The target is 6-carboxy-5,6,7,8-tetrahydropterin synthase.

Target sequence: MLQQMYPQVFHDYEYELNKDMQFAAAHFVPHTEAGKCRQVHGHTYFVNLTVAGDTLDEAGFLVNFALLKKIVSGQFDHTLLNDHSIFNEENPNDFPTTEVVARKIYELVQEYLDTLPNKPSCVQVFVRETPTSYVVYRPKKVKKRG

Starting minibinder: QDFFKDYYYYYYRGFSAFEYMVYVVRENKDYLKENYTLEETVEIFFNFVMKEEYYYNYYYYYYYYDSYGDKSADELRESFRRIFKRILQ

All structures and binding effects here are model predictions, so experiments might show something different.

## Step 1: F18D

The parent, meaning the best design so far, is initially the starting binder. Its F18, in helix 2, rests against target A24, A25, A26 and H78. Is F18D a predicted upgrade for binding?

No, it's a large downgrade, and the binder can no longer be placed reliably. A short, charged side chain probably suits this alanine-rich patch poorly.

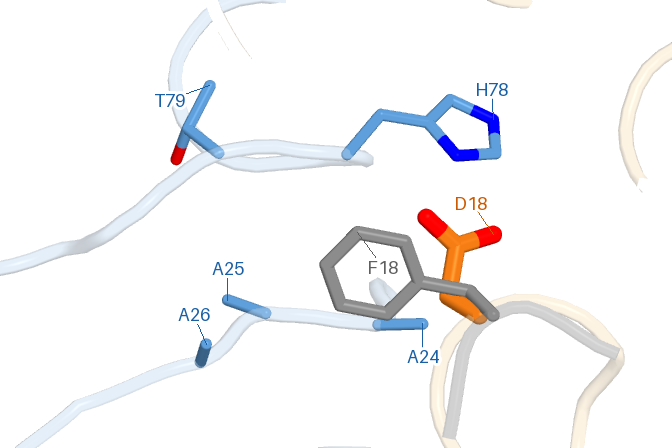
F18D near target A24, A25, A26, H78 and T79, with the old side chain gray, the new one orange and target residues blue. Each close-up shows one of several predicted models, with close polar atoms joined by dashes; the discussion ignores those that don't recur across predictions.

## Step 2: E53F+Y61I+I87M

Binder E53 (helix 3) hydrogen-bonds to target H78, Y61 (helix 4) has no lasting contact, and I87 (helix 5) touches target V40. Can you tell whether E53F+Y61I+I87M affects binding?

It seems to: predicted binding weakens. M87 still meets V40, but F53 loses the H78 bond, and binder I83 leaves target A26. The lost bond is a plausible cause, though no swap is tested alone.

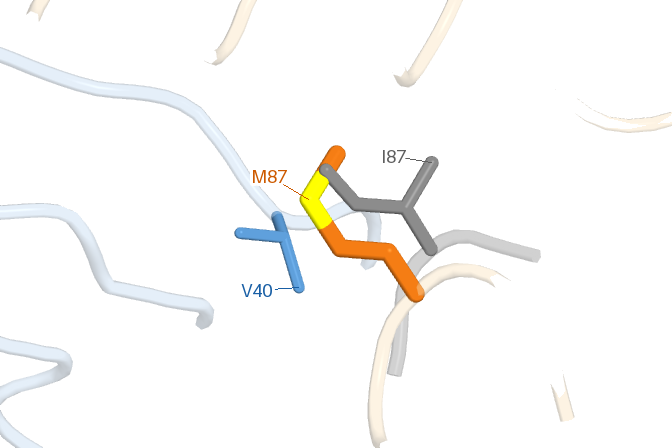
I87M beside target V40.

## Step 3: F18G

The binder's F18 ring covers target A24, A25, A26 and H78. What happens to binding if we go with F18G?

It is predicted to get much weaker, with no dependable bound arrangement. Glycine adds no charge, so losing the ring appears damaging in itself, and the helix may also become less stable.

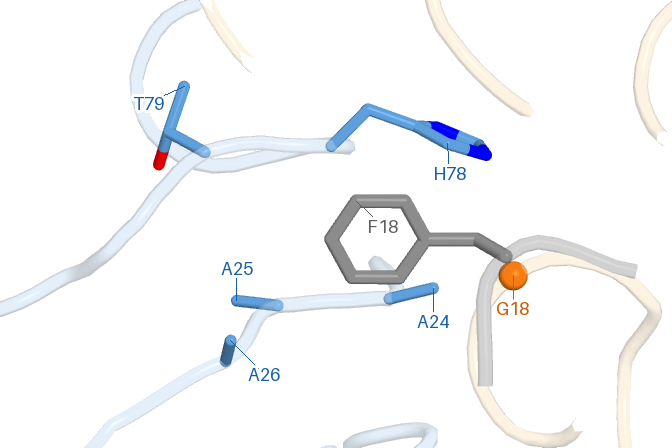
F18G near target A24, A25, A26, H78 and T79.

## Step 4: Y68N

Y68, in a binder loop, lies against target D77 and H78 and hydrogen-bonds to the latter. Is predicted binding worse or better with Y68N?

Neither; it's about the same, so the parent stays. N68 makes no lasting contact, suggesting that the tyrosine adds little in this design.

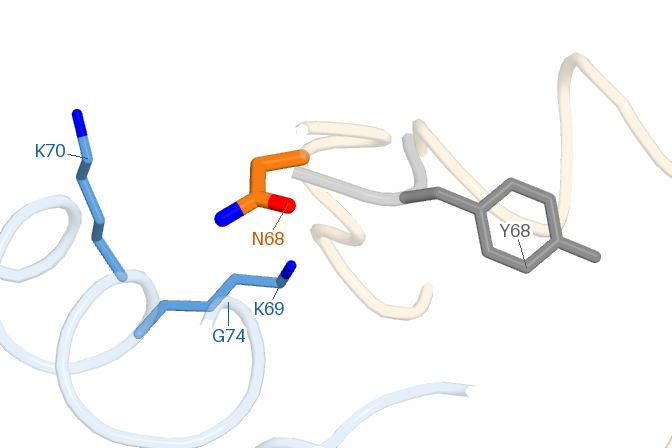
Y68N near target K69, K70 and G74, with the old binder overlaid on the new pose.

## Step 5: F18Y

F18Y adds a hydroxyl to the binder ring that meets target A24, A25, A26 and H78. In the model, does it tighten or loosen the complex?

It loosens it. Y18 hydrogen-bonds to the target's T79 backbone but gives up A26, while binder F80 loses target H78 and binder I83 loses A26. Making room for the hydroxyl probably disturbs a close fit.

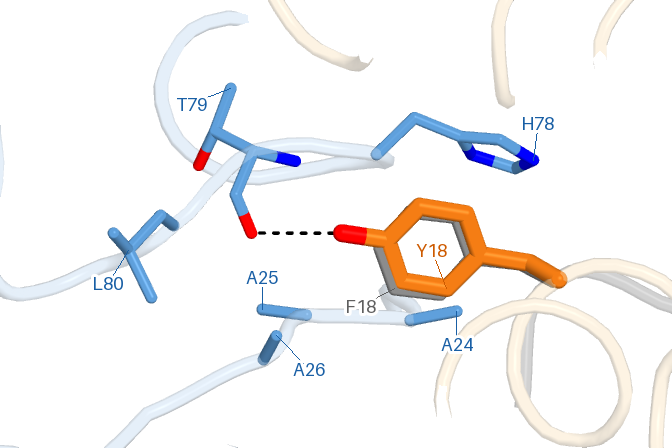
F18Y among target A24, A25, A26, H78, T79 and L80.

## Step 6: V22P+L76D+R86P

Binder V22 (helix 2) touches target A26, V40 and H41. In helix 5, L76 meets target H78, while R86 contacts target F28 and forms a salt bridge with target E89. Is V22P+L76D+R86P an upgrade?

No, it's a large predicted downgrade. P22 keeps only H41 and P86 disengages, although D76 still touches H78 and gains a hydrogen bond to it. The prolines may distort both helices, but their effect cannot be separated from that of the new charge.

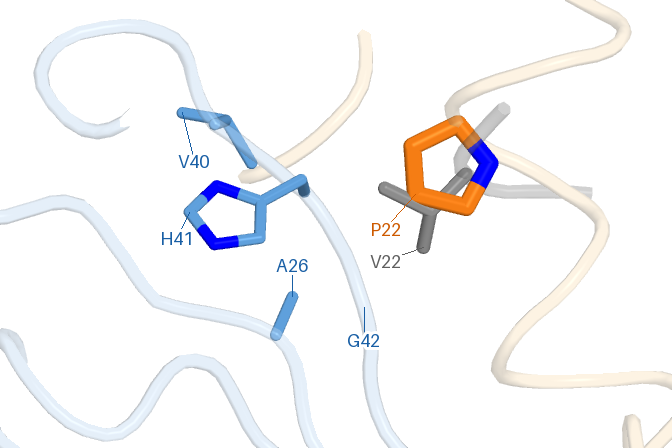
V22P near target A26, V40, H41 and G42.

## Step 7: F80Y

Binder F80, in helix 5, leans on target H78. Can you tell whether F80Y affects binding?

It seems to: predicted binding improves, and this design becomes the parent. Y80 keeps the packing and adds a hydrogen bond to H78, probably because histidine can partner both a ring and a hydroxyl. Binder S16 also settles against target T44, while some contacts fade, including that of binder V22 with target V40.

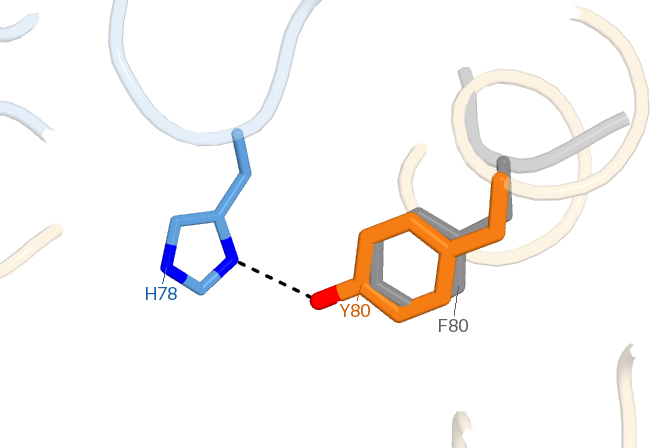
F80Y beside target H78.

## Step 8: E53L+Y54D+Y68G

Binder E53 hydrogen-bonds to target H78, its loop neighbor Y54 touches the same histidine, and Y68 now only grazes target D77. What happens to binding with E53L+Y54D+Y68G?

Nothing really; the prediction is roughly unchanged, and the parent stays. L53 just brushes H78 and D54 loses contact, but G68 forms a backbone hydrogen bond with target Q22. Gains and losses may cancel.

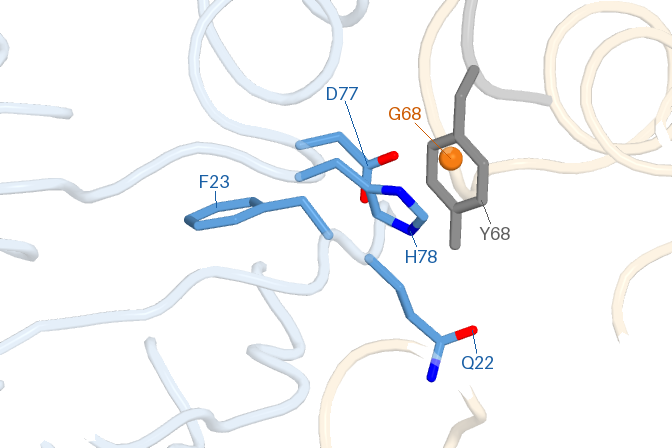
Y68G near target Q22, F23, D77 and H78.

## Step 9: V49I+R77Y+S79L

Binder V49 (helix 3) skims target H78. In helix 5, R77 has no regular partner, and S79 hydrogen-bonds to the H78 backbone. Is predicted binding worse or better with V49I+R77Y+S79L?

Much worse, and no trustworthy complex emerges. Leucine is bulkier than serine and cannot replace its hydroxyl's bond, which makes S79L a suspect, though the other swaps may contribute.

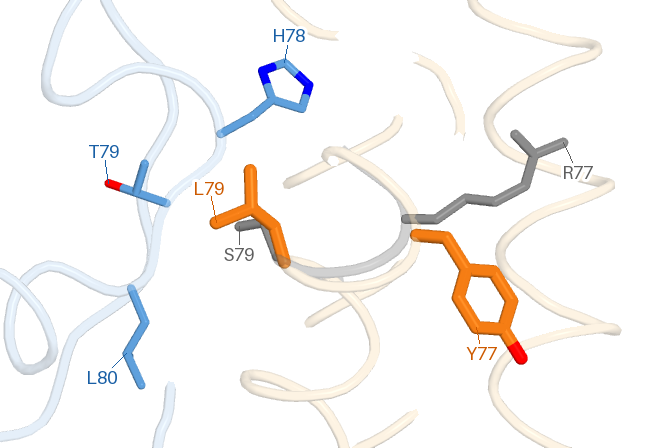
S79L and R77Y near target H78, T79 and L80.

## Step 10: F15W+K51E+Y58K

Binder loop residue F15 lightly touches target T44, while K51 (helix 3) and Y58 (helix 4) have no stable target contacts. Does F15W+K51E+Y58K tighten or loosen the modelled complex?

Neither; it's essentially unchanged, and the swaps are dropped. None of the new residues engages the target, which may explain why such different side chains are tolerated.

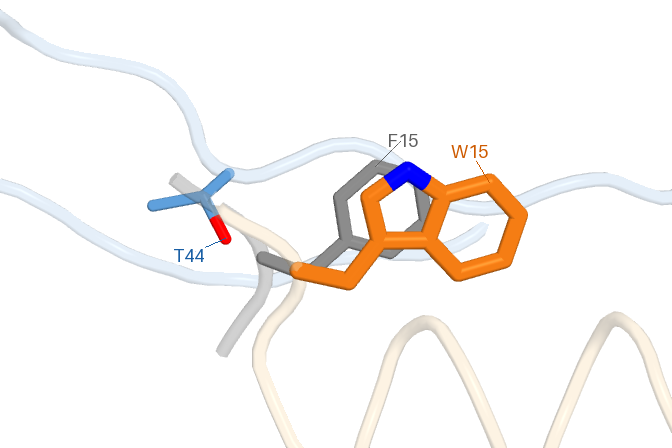
F15W near target T44.

## Step 11: V22N

Binder V22 now sits against target H41 and G42. Is V22N an upgrade over the parent?

No, it's a predicted downgrade. N22 only grazes target A26 and G42, and binder S16 lets go of target T44. A polar amide probably fits this spot less well than compact, nonpolar valine.

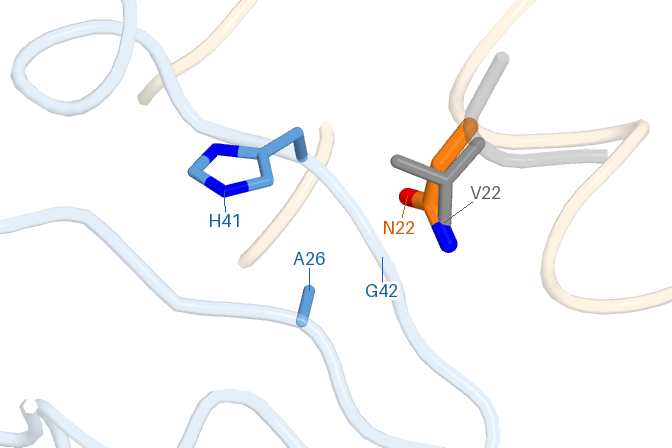
V22N near target A26, H41 and G42.

## Step 12: F18D+E19P+Y68I

Binder F18 covers the target's alanine patch and H78. Its neighbor E19 touches target G42 and H43 and hydrogen-bonds to T44, while binder Y68 brushes target D77. Can you tell whether F18D+E19P+Y68I affects binding?

It seems to: predicted binding weakens sharply, leaving the binder's placement uncertain. F18D alone does the same in step 1 and could be enough here, so this says little about the other swaps.

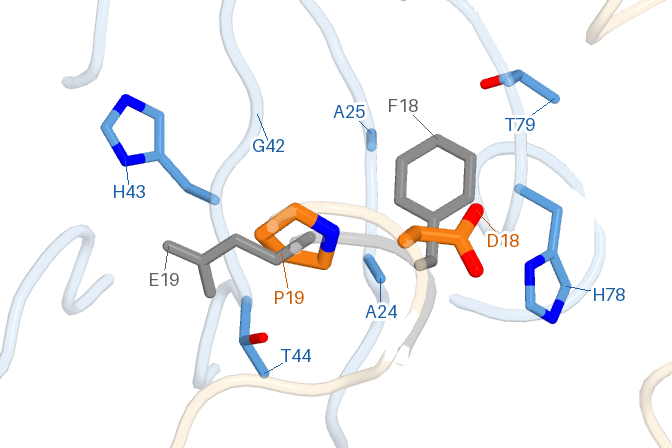
F18D and E19P near target A24, A25, G42, H43, T44, H78 and T79.

## Step 13: Y12E

Binder Y12, in helix 1, makes no sustained contact with the target. What happens to predicted binding with Y12E?

It stays roughly level, and the parent is kept. E12 is also off the interface, where a new charge probably matters little. Binder S16 loses its hold on target T44, but other contacts form, including binder V22 with target V40.

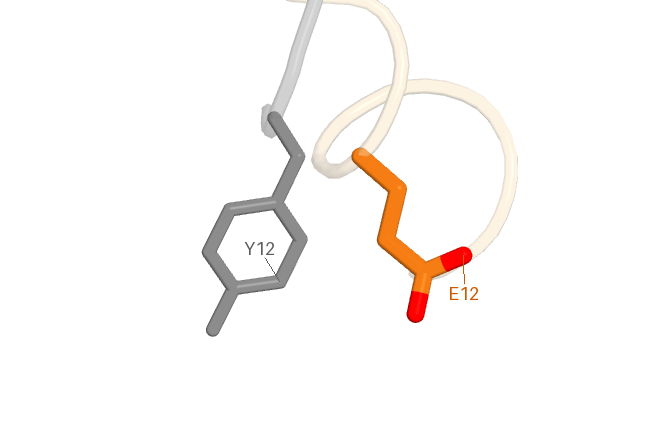
Y12E, with no target residue close enough to draw.

## Step 14: F84I

Binder F84, in helix 5, has no consistent target partner. Is predicted binding worse or better with F84I?

Worse. I84 has no partner either, and the shifts elsewhere resemble those in neutral steps, so the contacts don't explain the result. The ring may support the binder's own fold.

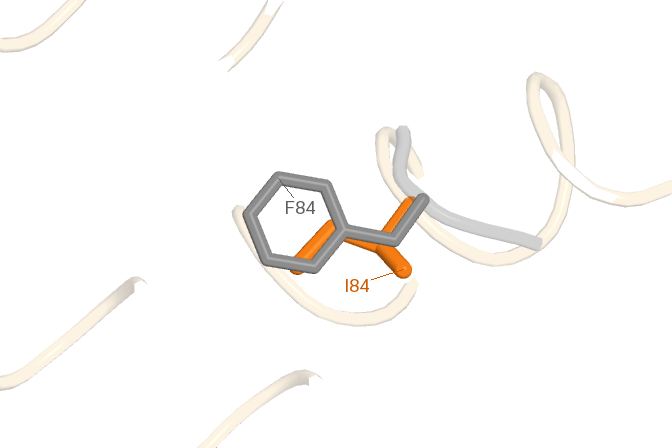
F84I, with no target residue near enough to show.

## Step 15: Y8E+E19Q+Y54D

Binder Y8 (helix 1) is off the interface, E19 touches target G42 and H43 and hydrogen-bonds to T44, and binder Y54 rests on target H78. In the model, does Y8E+E19Q+Y54D tighten or loosen the complex?

It tightens it greatly, and all three swaps pass into the parent. Q19 keeps glutamate's contacts and adds a hydrogen bond to the G42 backbone, plausibly because an amide can donate one where a carboxylate cannot. E8 and D54 make no lasting contact, but binder Y55 now meets H78, and binder Y61 hydrogen-bonds to target D77 and H78. No single swap can take the credit.

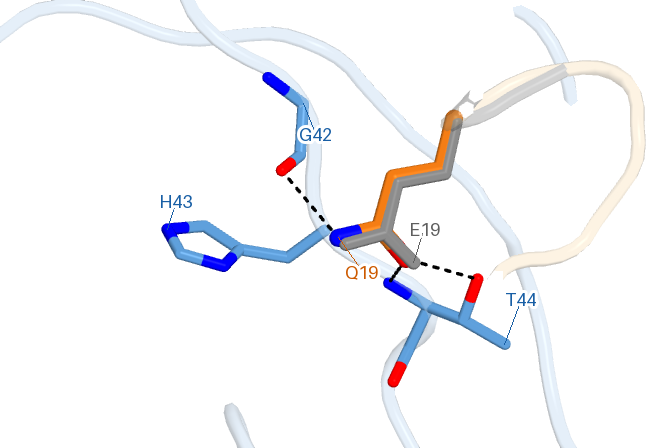
E19Q beside target G42, H43 and T44.

## Step 16: F18V+K71N+I83Y

Binder F18 lies on the target's alanine patch and H78, loop residue K71 hydrogen-bonds to the backbone of target G74 and D77, and I83 (helix 5) touches target A26 and L80. Is F18V+K71N+I83Y an upgrade?

No, it's a steep predicted downgrade, with no credible docking. Shortening F18 and K71 may leave gaps, while enlarging I83 may cause crowding.

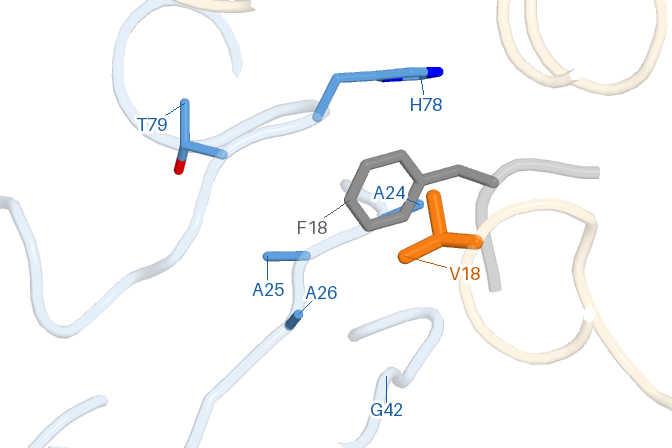
F18V near target A24, A25, A26, G42, H78 and T79.

## Step 17: K71H

Binder K71 reaches the target backbone at G74 and D77. Can you tell whether K71H alone affects binding?

It seems to: predicted binding weakens greatly. H71 keeps only the D77 bond. Binder Y61 also loses its bond to target H78, and binder Y62 loses contacts with target A66 and K69. Lysine's reach and positive charge probably suit these backbone oxygens better.

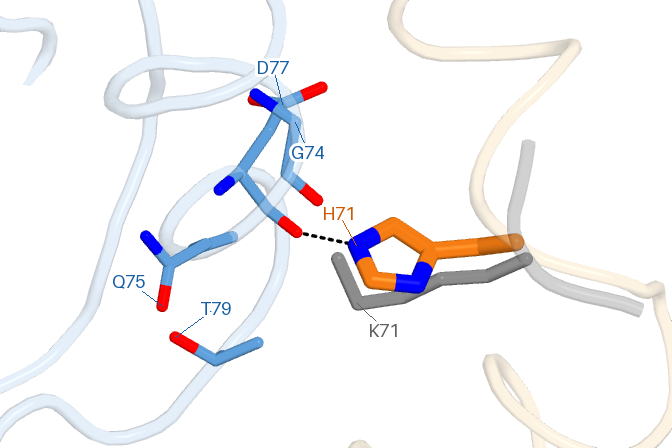
K71H near target G74, Q75, D77 and T79.

## Step 18: S67N

S67, in a binder loop, hydrogen-bonds to the backbone of target Q22. What happens to binding if we go with S67N?

It gets weaker in the model. N67 keeps that bond and adds contacts with target S73 and D77, but binder Y62 loses contacts with target A66 and K69, and binder Y65 loses its bond to Q22. The larger side chain may gain its contacts by displacing its neighbors.

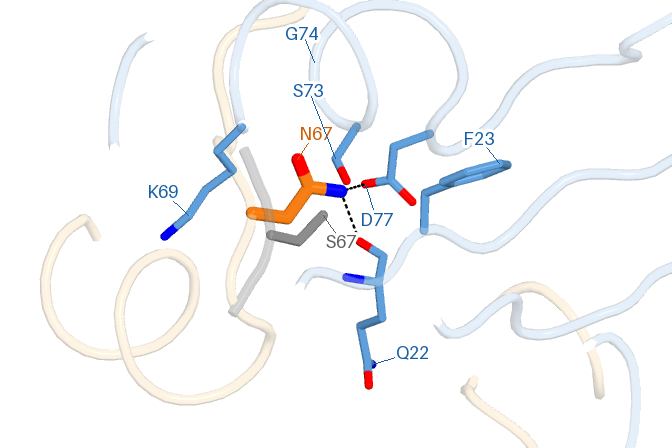
S67N among target Q22, F23, K69, S73, G74 and D77.

## Step 19: Q19N+Y68R+R86E

Binder Q19 engages target G42, H43 and T44, Y68 now lies along target K69, K70, S73 and G74, and R86 touches target F28 and V40. Is predicted binding worse or better with Q19N+Y68R+R86E?

Far worse. N19 loses G42 and the T44 backbone bond, and R68 disengages, although E86 keeps its packing. Asparagine may be too short, and the target's lysines may repel arginine, but neither effect is isolated.

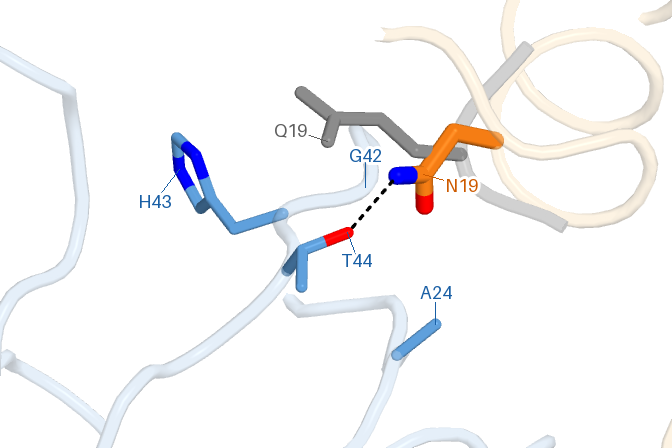
Q19N near target A24, G42, H43 and T44.

## What this target wants

The best design comes from step 15. It carries Y8E+E19Q+Y54D+F80Y and is predicted to bind far better than the start.

Final sequence: QDFFKDYEYYYYRGFSAFQYMVYVVRENKDYLKENYTLEETVEIFFNFVMKEEDYYNYYYYYYYYDSYGDKSADELRESYRRIFKRILQ

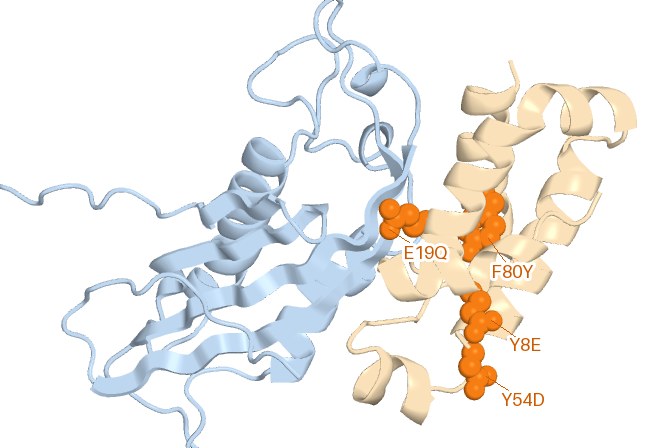
The final complex, with the target pale blue, the binder pale orange and side chains that differ from the start as orange spheres.

On binder helix 2, the predictions favor phenylalanine at 18 against the target's alanine patch, where even tyrosine does worse, and compact, nonpolar valine at 22. Glutamine at 19 appears well suited to the target backbone at G42 and T44, though its gain comes as part of a group.

Around target H78, they favor side chains that pack or hydrogen-bond, most clearly binder Y80, accompanied by E53, Y55, Y61, L76 and S79. Binder I83 and I87 add nonpolar packing nearby. The loop before helix 5 does best with small serine at 67 and long, positive lysine at 71.

The predictions argue against shrinking binder F18 or putting asparagine at 22 and, less certainly, against prolines in the contacting helices or bulk at 79. Some binder positions outside the interface, such as 12, tolerate change, but F84 is worth keeping even without a target contact. A new hydrogen bond seems worth having only when the surrounding fit can accommodate it.